How does an antibody grip a surface where exposed methionine and aromatic side chains lie among charged groups and open loop backbone? That is the problem posed by this site on a C1q domain-containing protein from the zebra mussel, Dreissena polymorpha. The structures and outcomes here are computed rather than measured, so read every effect on binding as a prediction.

The target sequence is: MPQVHFFARIREGQLRLSPGQDIILKTAEINEGQCYDVASGKFTVSVSGRYAFAFQYCVQANQNGYIDIVKQGTTLERSTFQTSNTGYQCMLMQTFTTAAISDQIWVRSAPDFSGSYLFDNMYTKLTSFSGVLMLL

The starting binder, an antibody Fv, is: VH: QVQLVQSGAEVKKPGSSVKVSCKASGGSFSNFPLSWVRQAPGQGLEWMGGIFPIFGIINYAQKFQGRVTITADESTSTAYMELSSLRSEDTAVYYCARLGDEIGGGAAMAVWGQGTMVTVSS VL: QSVLTQPPSVSGAPGQRVTISCTGGNSNSELSNDVHWYQQLPGAAPKLLIYGNDFRPSGVPDRFSGSQSGTSASLAITGLQADDEADYYCQSVDYDKEIAFFGGGTQLTVL

Predicted complex (target, then binder):
């Protein structure tokens, strides 16, 4: 079984995203198969198969999160999250897809909404994107 | 609406220790980071360290590493800062400060205690 | 070493605009996207004035504003009032070392 697995984070207290803006996870804690590019924020499929992808994010009070996981620019999954609470709240998105060699998968602020404001702090690691090859 | 109430002023001798308490009321204690900041007379603000109680994460400024101990008691919603081996330069007002319920962005300190004057005199 | 440099003092007349700079960064010379500003009136605890570069908490008037470019952040105060006479501090975070640090402070005098 080929080893294709990535886990990437970004450490910013306030990550402000315009509609359609790609989210670049600047640190790859796991990058088996070297398929996640920290400069572009895109995972490039090197082995055709069935993949699982996940994106965790948090939003502080009075802010919004509108997030897509995309393959080749087409939305695989969209979350919409508006909070009026105090503090912050977190969302985990998960999706599964069959992907072919050279397909690219990434995360973005959904283009159909007003933008997203993601939250972290210096004590936590709240924003992450991951993927794993499940089956050939 | 969280409020932070600190313990009273203290006078200490050089070489001793001081432990300042910071009790939170009117809001969640464990889910928000809390910092300790001091200010010597006529001087600026100096971050000493902080704690995120629910995760048990504690960070210290390099200057205070080895002399400061920050703890929290979730059952009483109280944080503590203990500074050891006191010197006259440690004479300062010591503040606790926390994120407000409305506010985020890293380590923003929206809610402040009233301050605790610690005087170190020979 | 994480360092933020502020001018020691600034002054302005009532009704004027002043700016207070905050330059520097963490041990890698990086200034995070979340610079915070505090006002400290004489004899009082600090008060959060601006967070995350340019967000205002409830109750802070819009004549206070913040901005950041590169390793420099700025607090602007328009329509100066006598009650604005205070010390002002910027604060940032070193995310690699997981610590916060303040600038040296700026004393604002309203003439």
């Amino acid at each position: 079984m080929p080893q294709v697995h990535f886990f990437a984070r970004i450490r910013e207290g306030q990550l402000r995203l315009s509609p359609g803006q790609d989210i670049i996870l600047k640190t790859a804690e796991i990058n088996e198969g070297q398929c996640y590019d920290v400069a572009s924020g895109k995972f490039t499929v090197s082995v055709s198969g069935r993949y699982a992808f996940a994106f965790q994010y948090c939003v502080q009070a009075n802010q919004n999160g509108y997030i897509d996981i995309v393959k080749q620019g087409t939305t695989l999954e969209r979350s919409t999250f508006q909070t009026s609470n105090t503090g912050y709240q977190c969302m985990l998105m998960q999706t599964f897809t069959t992907a072919a060699i050279s397909d690219q998968i990434w995360v973005r602020s959904a283009p159909d909404f007003s933008g997203s404001y993601l939250f972290d702090n210096m004590y936590t690691k709240l924003t992450s994107f991951s993927g794993v090859l499940m089956l050939l | 609406q969280v409020q932070l109430v600190q313990s009273g002023a203290e006078v200490k001798k050089p070489g001793s220790s001081v432990k300042v308490s910071c009790k939170a009321s009117g809001g969640s204690f464990s889910n928000f980071p809390l910092s300790w900041v001091r200010q010597a007379p006529g001087q600026g603000l100096e971050w000493m360290g902080g704690i995120f109680p629910i995760f048990g994460i504690i960070n210290y400024a390099q200057k205070f590493q080895g002399r400061v101990t920050i703890t929290a008691d979730e059952s009483t919603s109280t944080a503590y800062m203990e500074l050891s081996s006191l010197r006259s330069e440690d004479t300062a007002v010591y503040y606790c400060a926390r994120l407000g319920d409305e506010i985020g962005g890293g380590a923003a300190m929206a809610v402040w205690g009233q301050g605790t004057m610690v005087t170190v005199s020979s | 070493q994480s360092v933020l440099t502020q001018p020691p003092s600034v002054s302005g007349a009532p009704g004027q605009r002043v700016t207070i700079s905050c330059t520097g960064g963490n041990s890698n010379s990086e200034l995070s996207n979340d610079v915070h500003w505090y006002q400290q009136l004489p004899g009082a605890a600090p008060k959060l004035l601006i967070y995350g570069n340019d967000f205002r908490p409830s109750g802070v008037p819009d004549r206070f504003s913040g901005s950041q470019s590169g390793t420099s952040a700025s607090l602007a105060i328009t329509g100066l009032q006598a009650d604005d006479e205070a010390d002002y501090y910027c604060q940032s975070v070193d995310y690699d070392k997981e610590i916060a640090f303040f600038g040296g402070g700026t004393q604002l005098t309203v003439l």

Binder residues carry H: for the heavy chain or L: for the light chain, and target residues have no prefix. Numbering is sequential along each chain, not by an antibody scheme. Each trial mutates the template, the best design so far, and is compared with it.

What does L:N33D do in CDR-L1? It is predicted to diminish binding. In the template, L:Asn33 hydrogen-bonds to Glu12. Aspartate has nearly the same shape, but gives up the amide donor and would place a negative charge beside another. Repulsion is a likely cause, although the variant has no reliable pose in which to check it. The template keeps its asparagine.

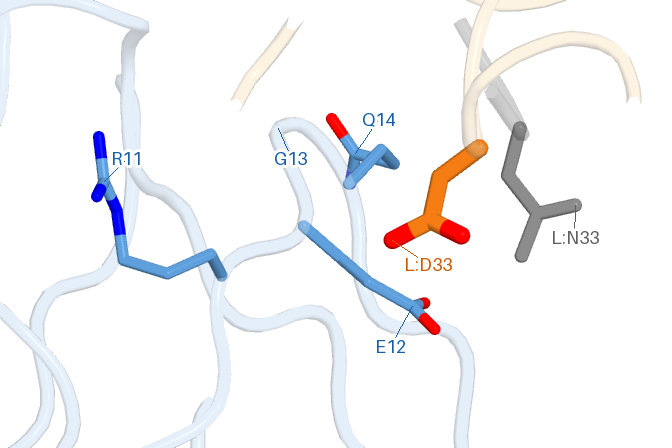
L:N33D is laid onto the template's pose near Arg11, Glu12 and Gln14, with the old side chain gray, the new one orange and target residues blue. Only one of the repeated predictions is pictured each time, with dashes for its possible hydrogen bonds; only those that persist from model to model count as bonds in the text.

What happens when H:D101L, H:G105Y, L:F55D and L:Y95Q are made together? The result is a far poorer predicted binder and is dropped. In the template, L:Tyr95 lies against Arg11, Glu12, Asn121 and Met122, L:Phe55 covers Gln14 and Tyr117, and H:Asp101 meets Thr86 and Gly87. Losing the aromatic rings could remove much packing, while tyrosine could crowd the spot where H:Gly105 skims the target. The variant cannot be placed confidently, and no single mutation can be blamed.

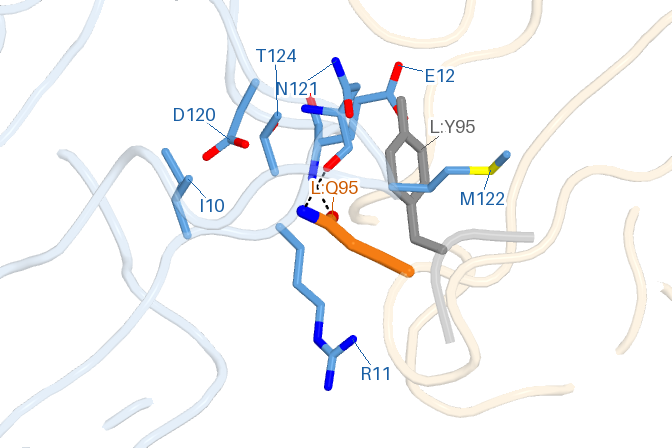
L:Y95Q is shown with target residues including Arg11, Glu12, Asn121 and Met122.

How does L:E98T fare in CDR-L3? Predicted binding is about the same, so the template stands. L:Glu98 forms a salt bridge with Arg11, whereas threonine rests against Met122 and Tyr123 in a shifted pose. Elsewhere, H:Phe32 gains Gln60 and H:Phe55 gains Tyr88, but the bond from L:Asn33 to Glu12 and the bridge from L:Asp54 to Arg16 disappear. The new packing appears to offset the lost polar contacts.

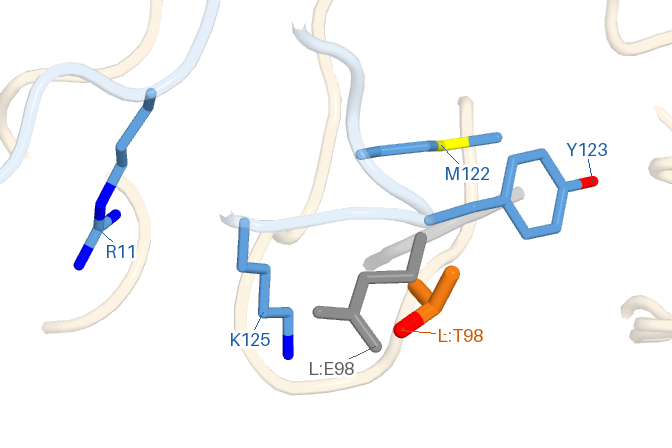
L:E98T is shown with Arg11, Met122, Tyr123 and Lys125.

What follows from H:F52R in CDR-H2? This mutation is predicted to diminish binding sharply and is discarded. The phenylalanine sits against Tyr123, while the arginine variant yields no trustworthy pose. A flexible, charged chain probably replaces the ring's flat hydrophobic face poorly, and nearby Lys125 may make a positive charge less welcome still.

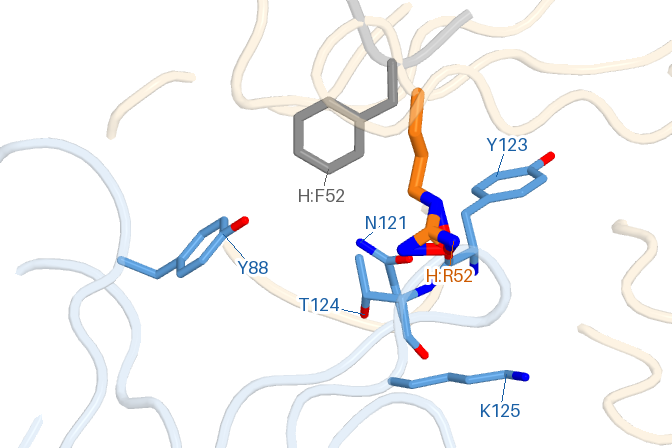
H:F52R appears with Tyr88, Asn121, Tyr123, Thr124 and Lys125.

What is the effect of L:A100G, which removes a methyl group from CDR-L3? It gives a far poorer predicted binder with no dependable placement, so alanine stays. L:Ala100 only grazes Met122, and that contact does not explain so large an effect. One possibility is that glycine loosens the loop that presents L:Val93 and L:Tyr95 to the same methionine.

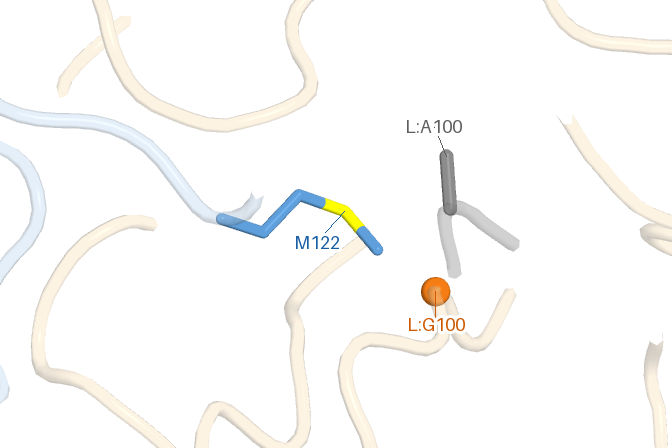
L:A100G is shown beside Met122.

How does the design respond to H:D101T in CDR-H3? The mutation is predicted to diminish binding greatly and is not kept. H:Asp101 leans on Thr86 and makes a backbone-to-backbone hydrogen bond with Gly87. Threonine has the same backbone atoms, but it is uncharged and branches close to the main chain, which may alter the loop's shape. Without a reliable pose for the variant, this remains an inference.

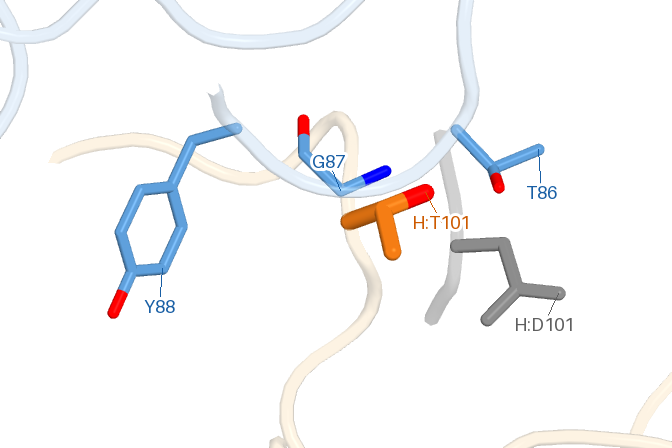
H:D101T is laid onto the template's pose near Thr86, Gly87 and Tyr88.

What comes of combining H:I51L, H:G104V, H:G106Y and L:F55T? This variant is a poorer predicted binder, and the template is unchanged. The backbone of H:Gly104 bonds to Gln60, and that of H:Gly106 to the backbone of Asp120, while H:Ile51 hardly reaches Tyr123. Larger residues might disturb the glycine-rich stretch, and threonine cannot cover Gln14 and Tyr117 as a ring does. With simultaneous mutations and an uncertain pose, these explanations cannot be separated.

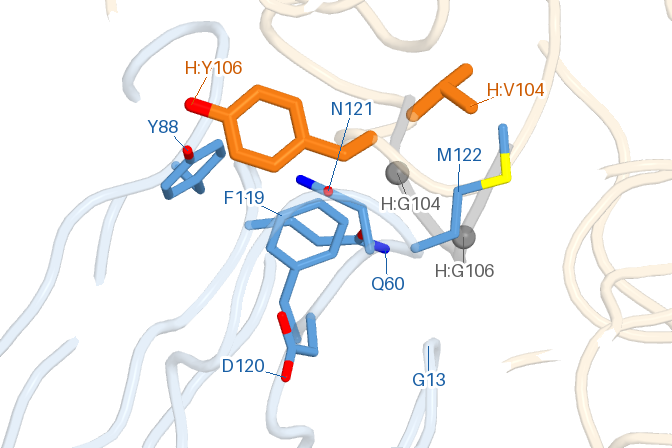
H:G106Y and H:G104V are laid onto the template's pose near Gln60, Phe119, Asp120 and Asn121.

What does H:A107D do in CDR-H3? It is predicted to boost binding, and the variant becomes the template. Alanine simply touches Met122. Aspartate keeps that contact, extends it to Asn121 and hydrogen-bonds to the Met122 backbone. A carboxylate is a good partner for a backbone NH, which plausibly explains the gain. The light chain adjusts too: L:Ser32 and L:Asn33 bond to the Arg11 backbone, while the salt bridges to Arg11 and Arg16 are lost.

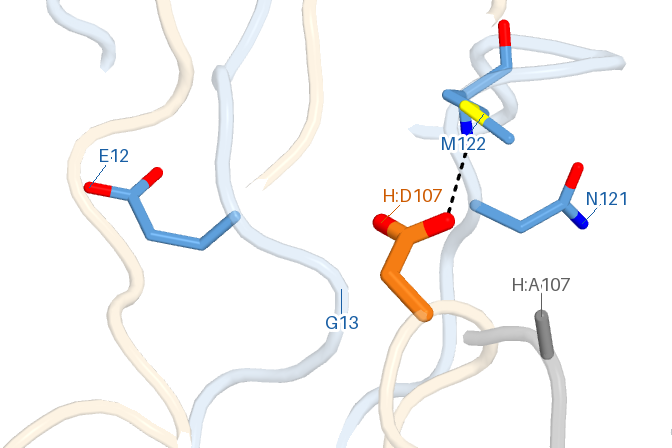
H:A107D is shown with Glu12, Gly13, Asn121 and Met122.

How do H:F55L and L:D94T perform as a pair? They make a poorer predicted binder, and neither is retained. H:Phe55 lies against Tyr88 and Thr124, whereas leucine only brushes Tyr123 and Thr124. H:Asn59 also loses its contact with Tyr123. L:Asp94 has no stable target contact, and its replacement scarcely meets Met122. Thinner packing by CDR-H2 is a plausible cause, although an effect on the shape of CDR-L3 is not excluded.

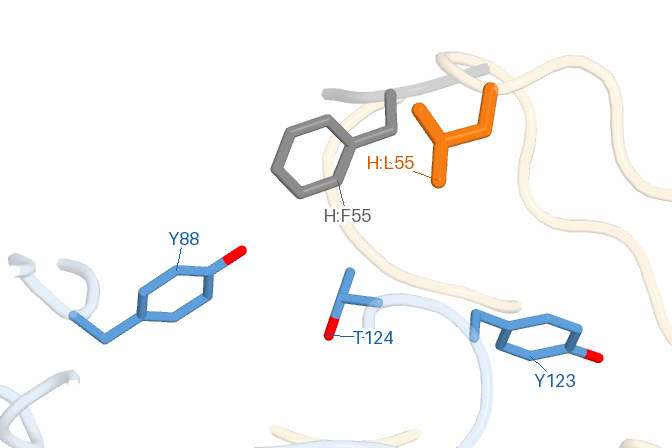
H:F55L appears with Tyr88, Tyr123 and Thr124.

What results from H:F32R, H:P33I, H:G104S and H:D107E? Together they are predicted to diminish binding, so the template holds. H:Arg32 largely gives up the phenylalanine's packing on Gln60 and Gly87. H:Ser104 touches Gln60 but lacks the glycine's backbone bond, which in this template goes to Tyr117. H:Ile33 keeps Tyr123 and adds Asn121, and H:Glu107 reproduces the aspartate's contacts. The visible losses are at H:32 and H:104, but no mutation is isolated, and removing proline's rigidity could also matter.

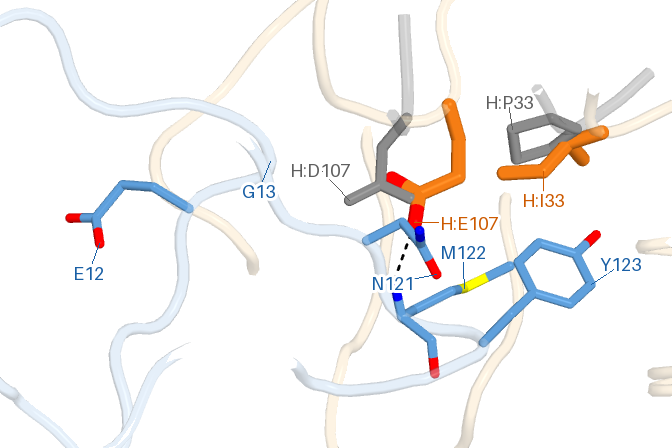
H:D107E and H:P33I are shown with Glu12, Gly13, Asn121, Met122 and Tyr123.

Where do H:G104Q and H:D107G lead? They lead to a far poorer predicted binder, which is set aside. Glycine at H:107 has no side chain to reach the Met122 backbone or to pack there, and glutamine may not fit where H:Gly104 approaches Tyr117. Either could contribute, but the variant has no convincing pose to distinguish them.

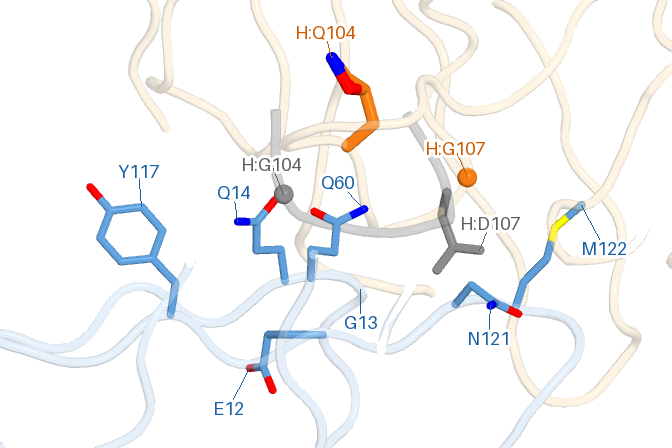
H:D107G and H:G104Q appear with target residues including Gln60, Tyr117, Asn121 and Met122.

What does H:D101E change? Predicted binding stays roughly level, and the template is not replaced. The backbone of H:Asp101 now bonds to Gln60, whereas glutamate makes only glancing contact with Thr86 and Gly87. H:Gly104 takes over the bond to Gln60, and L:Glu30 gains a salt bridge with Arg11 as L:Asn33 loses its backbone bond there. These exchanges seem to cancel. Compared with the earlier threonine, the result suggests that this position prefers an acidic side chain, or one without branching near the backbone.

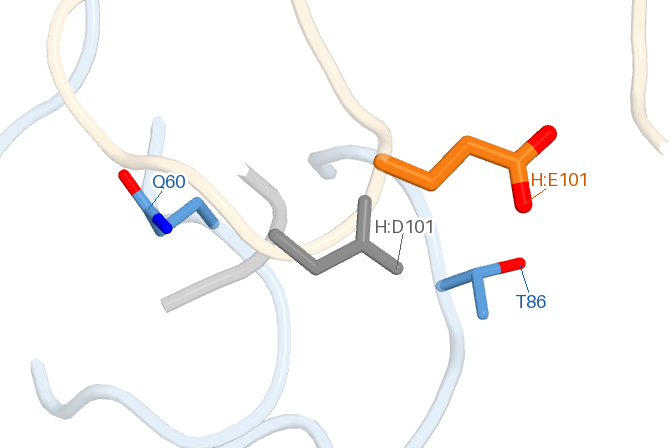
H:D101E is shown with Gln60 and Thr86.

What if H:D101E is paired with L:D34N? The pair is predicted to boost binding, and both mutations enter the template. L:Asp34 sits against Glu12 and bonds to the Gly13 backbone; asparagine instead lies along Gly13 and Gln14 and bonds to the Gln14 backbone. H:Glu101 meets Thr86 and pairs its backbone with that of Gly87. L:Asp54 regains its bridge to Arg16, although light-chain bonds to the Arg11 and Glu12 backbones are lost. Since H:D101E alone is neutral, L:D34N makes the difference, at least alongside it, probably by removing a negative charge next to Glu12.

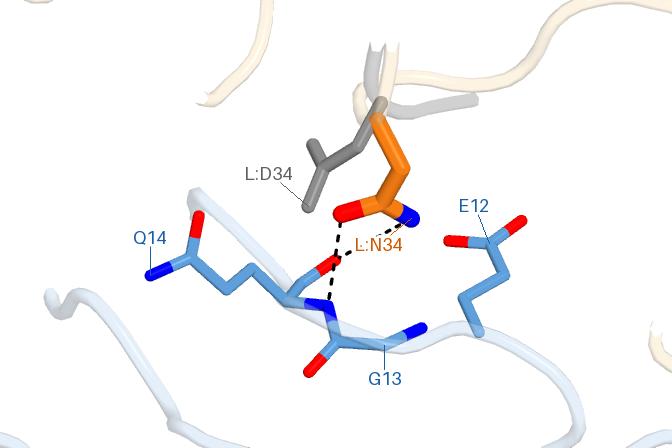
L:D34N is shown near Glu12, Gly13 and Gln14, with the old binder laid onto the new pose.

How does the template take H:F52S with L:D54Q? The variant is a far poorer predicted binder and is rejected. H:Phe52 nestles among Tyr88, Asn121, Tyr123 and Thr124, of which serine retains only Tyr123. Neutral L:Gln54 cannot form the salt bridge and barely reaches Arg16. Contacts with Phe119, Gly87 and Tyr117 also vanish elsewhere. Either mutation may contribute, though the earlier arginine result supports a role for the ring at H:52.

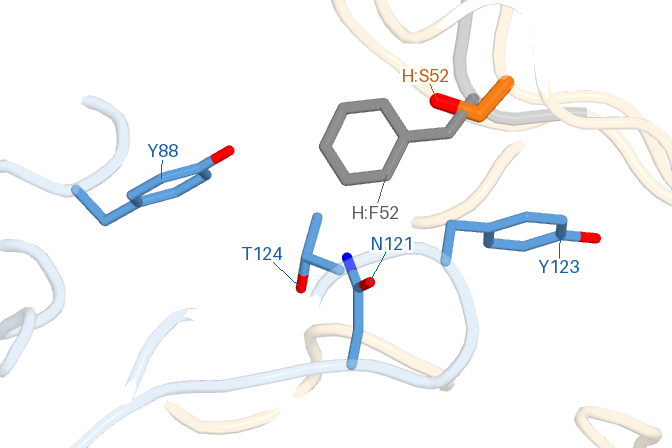
H:F52S appears with Tyr88, Asn121, Tyr123 and Thr124.

What do H:I57H and L:N34T do together? They are predicted to diminish binding steeply, and neither is carried forward. Histidine still meets Tyr123 as isoleucine does, but threonine loses the bond to the Gln14 backbone and makes little contact at all. H:Phe52 also loses Tyr88, H:Asn59 loses Tyr123, and H:Leu99 loses Phe119. Threonine may lack the amide's reach, while histidine may unsettle its CDR-H2 neighbors; their shares are unknown.

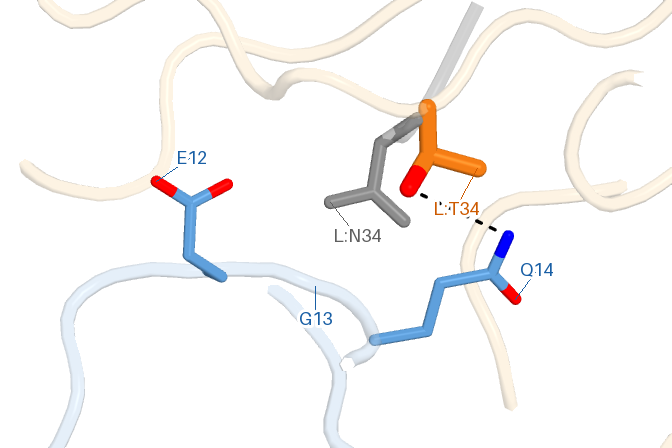
L:N34T is shown with Glu12, Gly13 and Gln14.

What is the outcome of H:L99E, H:G100S, H:G106I and L:K97L? The variant is a better predicted binder and becomes the template. H:Gly106 only skirts the target, whereas isoleucine packs against Gln60 and Phe119. H:Glu99 gives up leucine's contact with Phe119, and H:100 and L:97 have no lasting target contact before or after. H:Asn59 gains a bond to the Met122 backbone, and the backbones of L:Asn33 and L:Gly52 bond to Gln14. Against this, L:Asn34 loses its bond, H:Phe32 leaves Gly87 and H:Phe52 leaves Tyr88. Isoleucine filling space beside Phe119 is a reasonable explanation, but the credit belongs to the whole set.

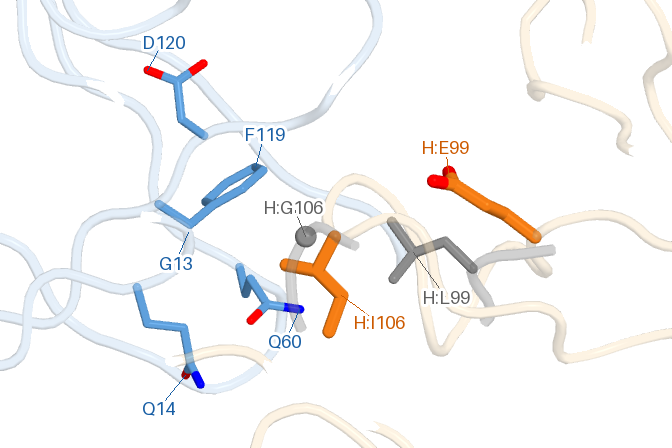
H:G106I and H:L99E appear with Gly13, Gln14, Gln60, Phe119 and Asp120.

This design is the best overall and a far better predicted binder than the start, with a confidently modeled interface. It carries H:L99E, H:G100S, H:D101E, H:G106I, H:A107D, L:D34N and L:K97L.

Its sequence is: VH: QVQLVQSGAEVKKPGSSVKVSCKASGGSFSNFPLSWVRQAPGQGLEWMGGIFPIFGIINYAQKFQGRVTITADESTSTAYMELSSLRSEDTAVYYCARESEEIGGIDAMAVWGQGTMVTVSS VL: QSVLTQPPSVSGAPGQRVTISCTGGNSNSELSNNVHWYQQLPGAAPKLLIYGNDFRPSGVPDRFSGSQSGTSASLAITGLQADDEADYYCQSVDYDLEIAFFGGGTQLTVL

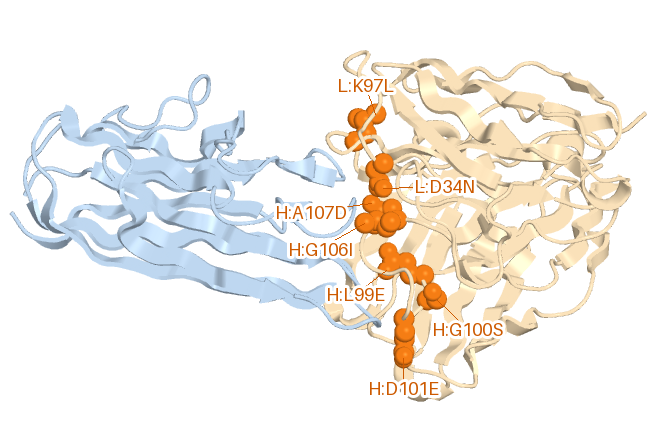
The final complex shows the target in pale blue and the binder in pale orange, with side chains that differ from the start as orange spheres.

The predictions favor a binder that surrounds Met122 and Tyr123 with hydrophobic side chains. H:Trp47, L:Val93, L:Tyr95 and L:Ala100 meet the methionine, while H:Pro33, H:Phe52 and H:Ile57 meet the tyrosine, with H:Phe55 beside them on Thr124. In CDR-H3, they favor aspartate at H:107 to bond with the Met122 backbone, an acidic residue at H:101 and, less certainly, isoleucine at H:106 against Gln60 and Phe119. Along Glu12 to Gln14, they favor neutral amides at L:33 and L:34. Acids at L:54 and L:98 pair with Arg16 and Arg11, although predicted binding can improve even as those bridges break.

The predictions argue against negative charge at L:33 or L:34, arginine in place of the ring at H:52, threonine at H:101 and glycine at L:100. Replacing H:Gly104, H:Phe55, L:Phe55 or L:Tyr95 also looks unpromising, though that evidence comes only from combined mutations.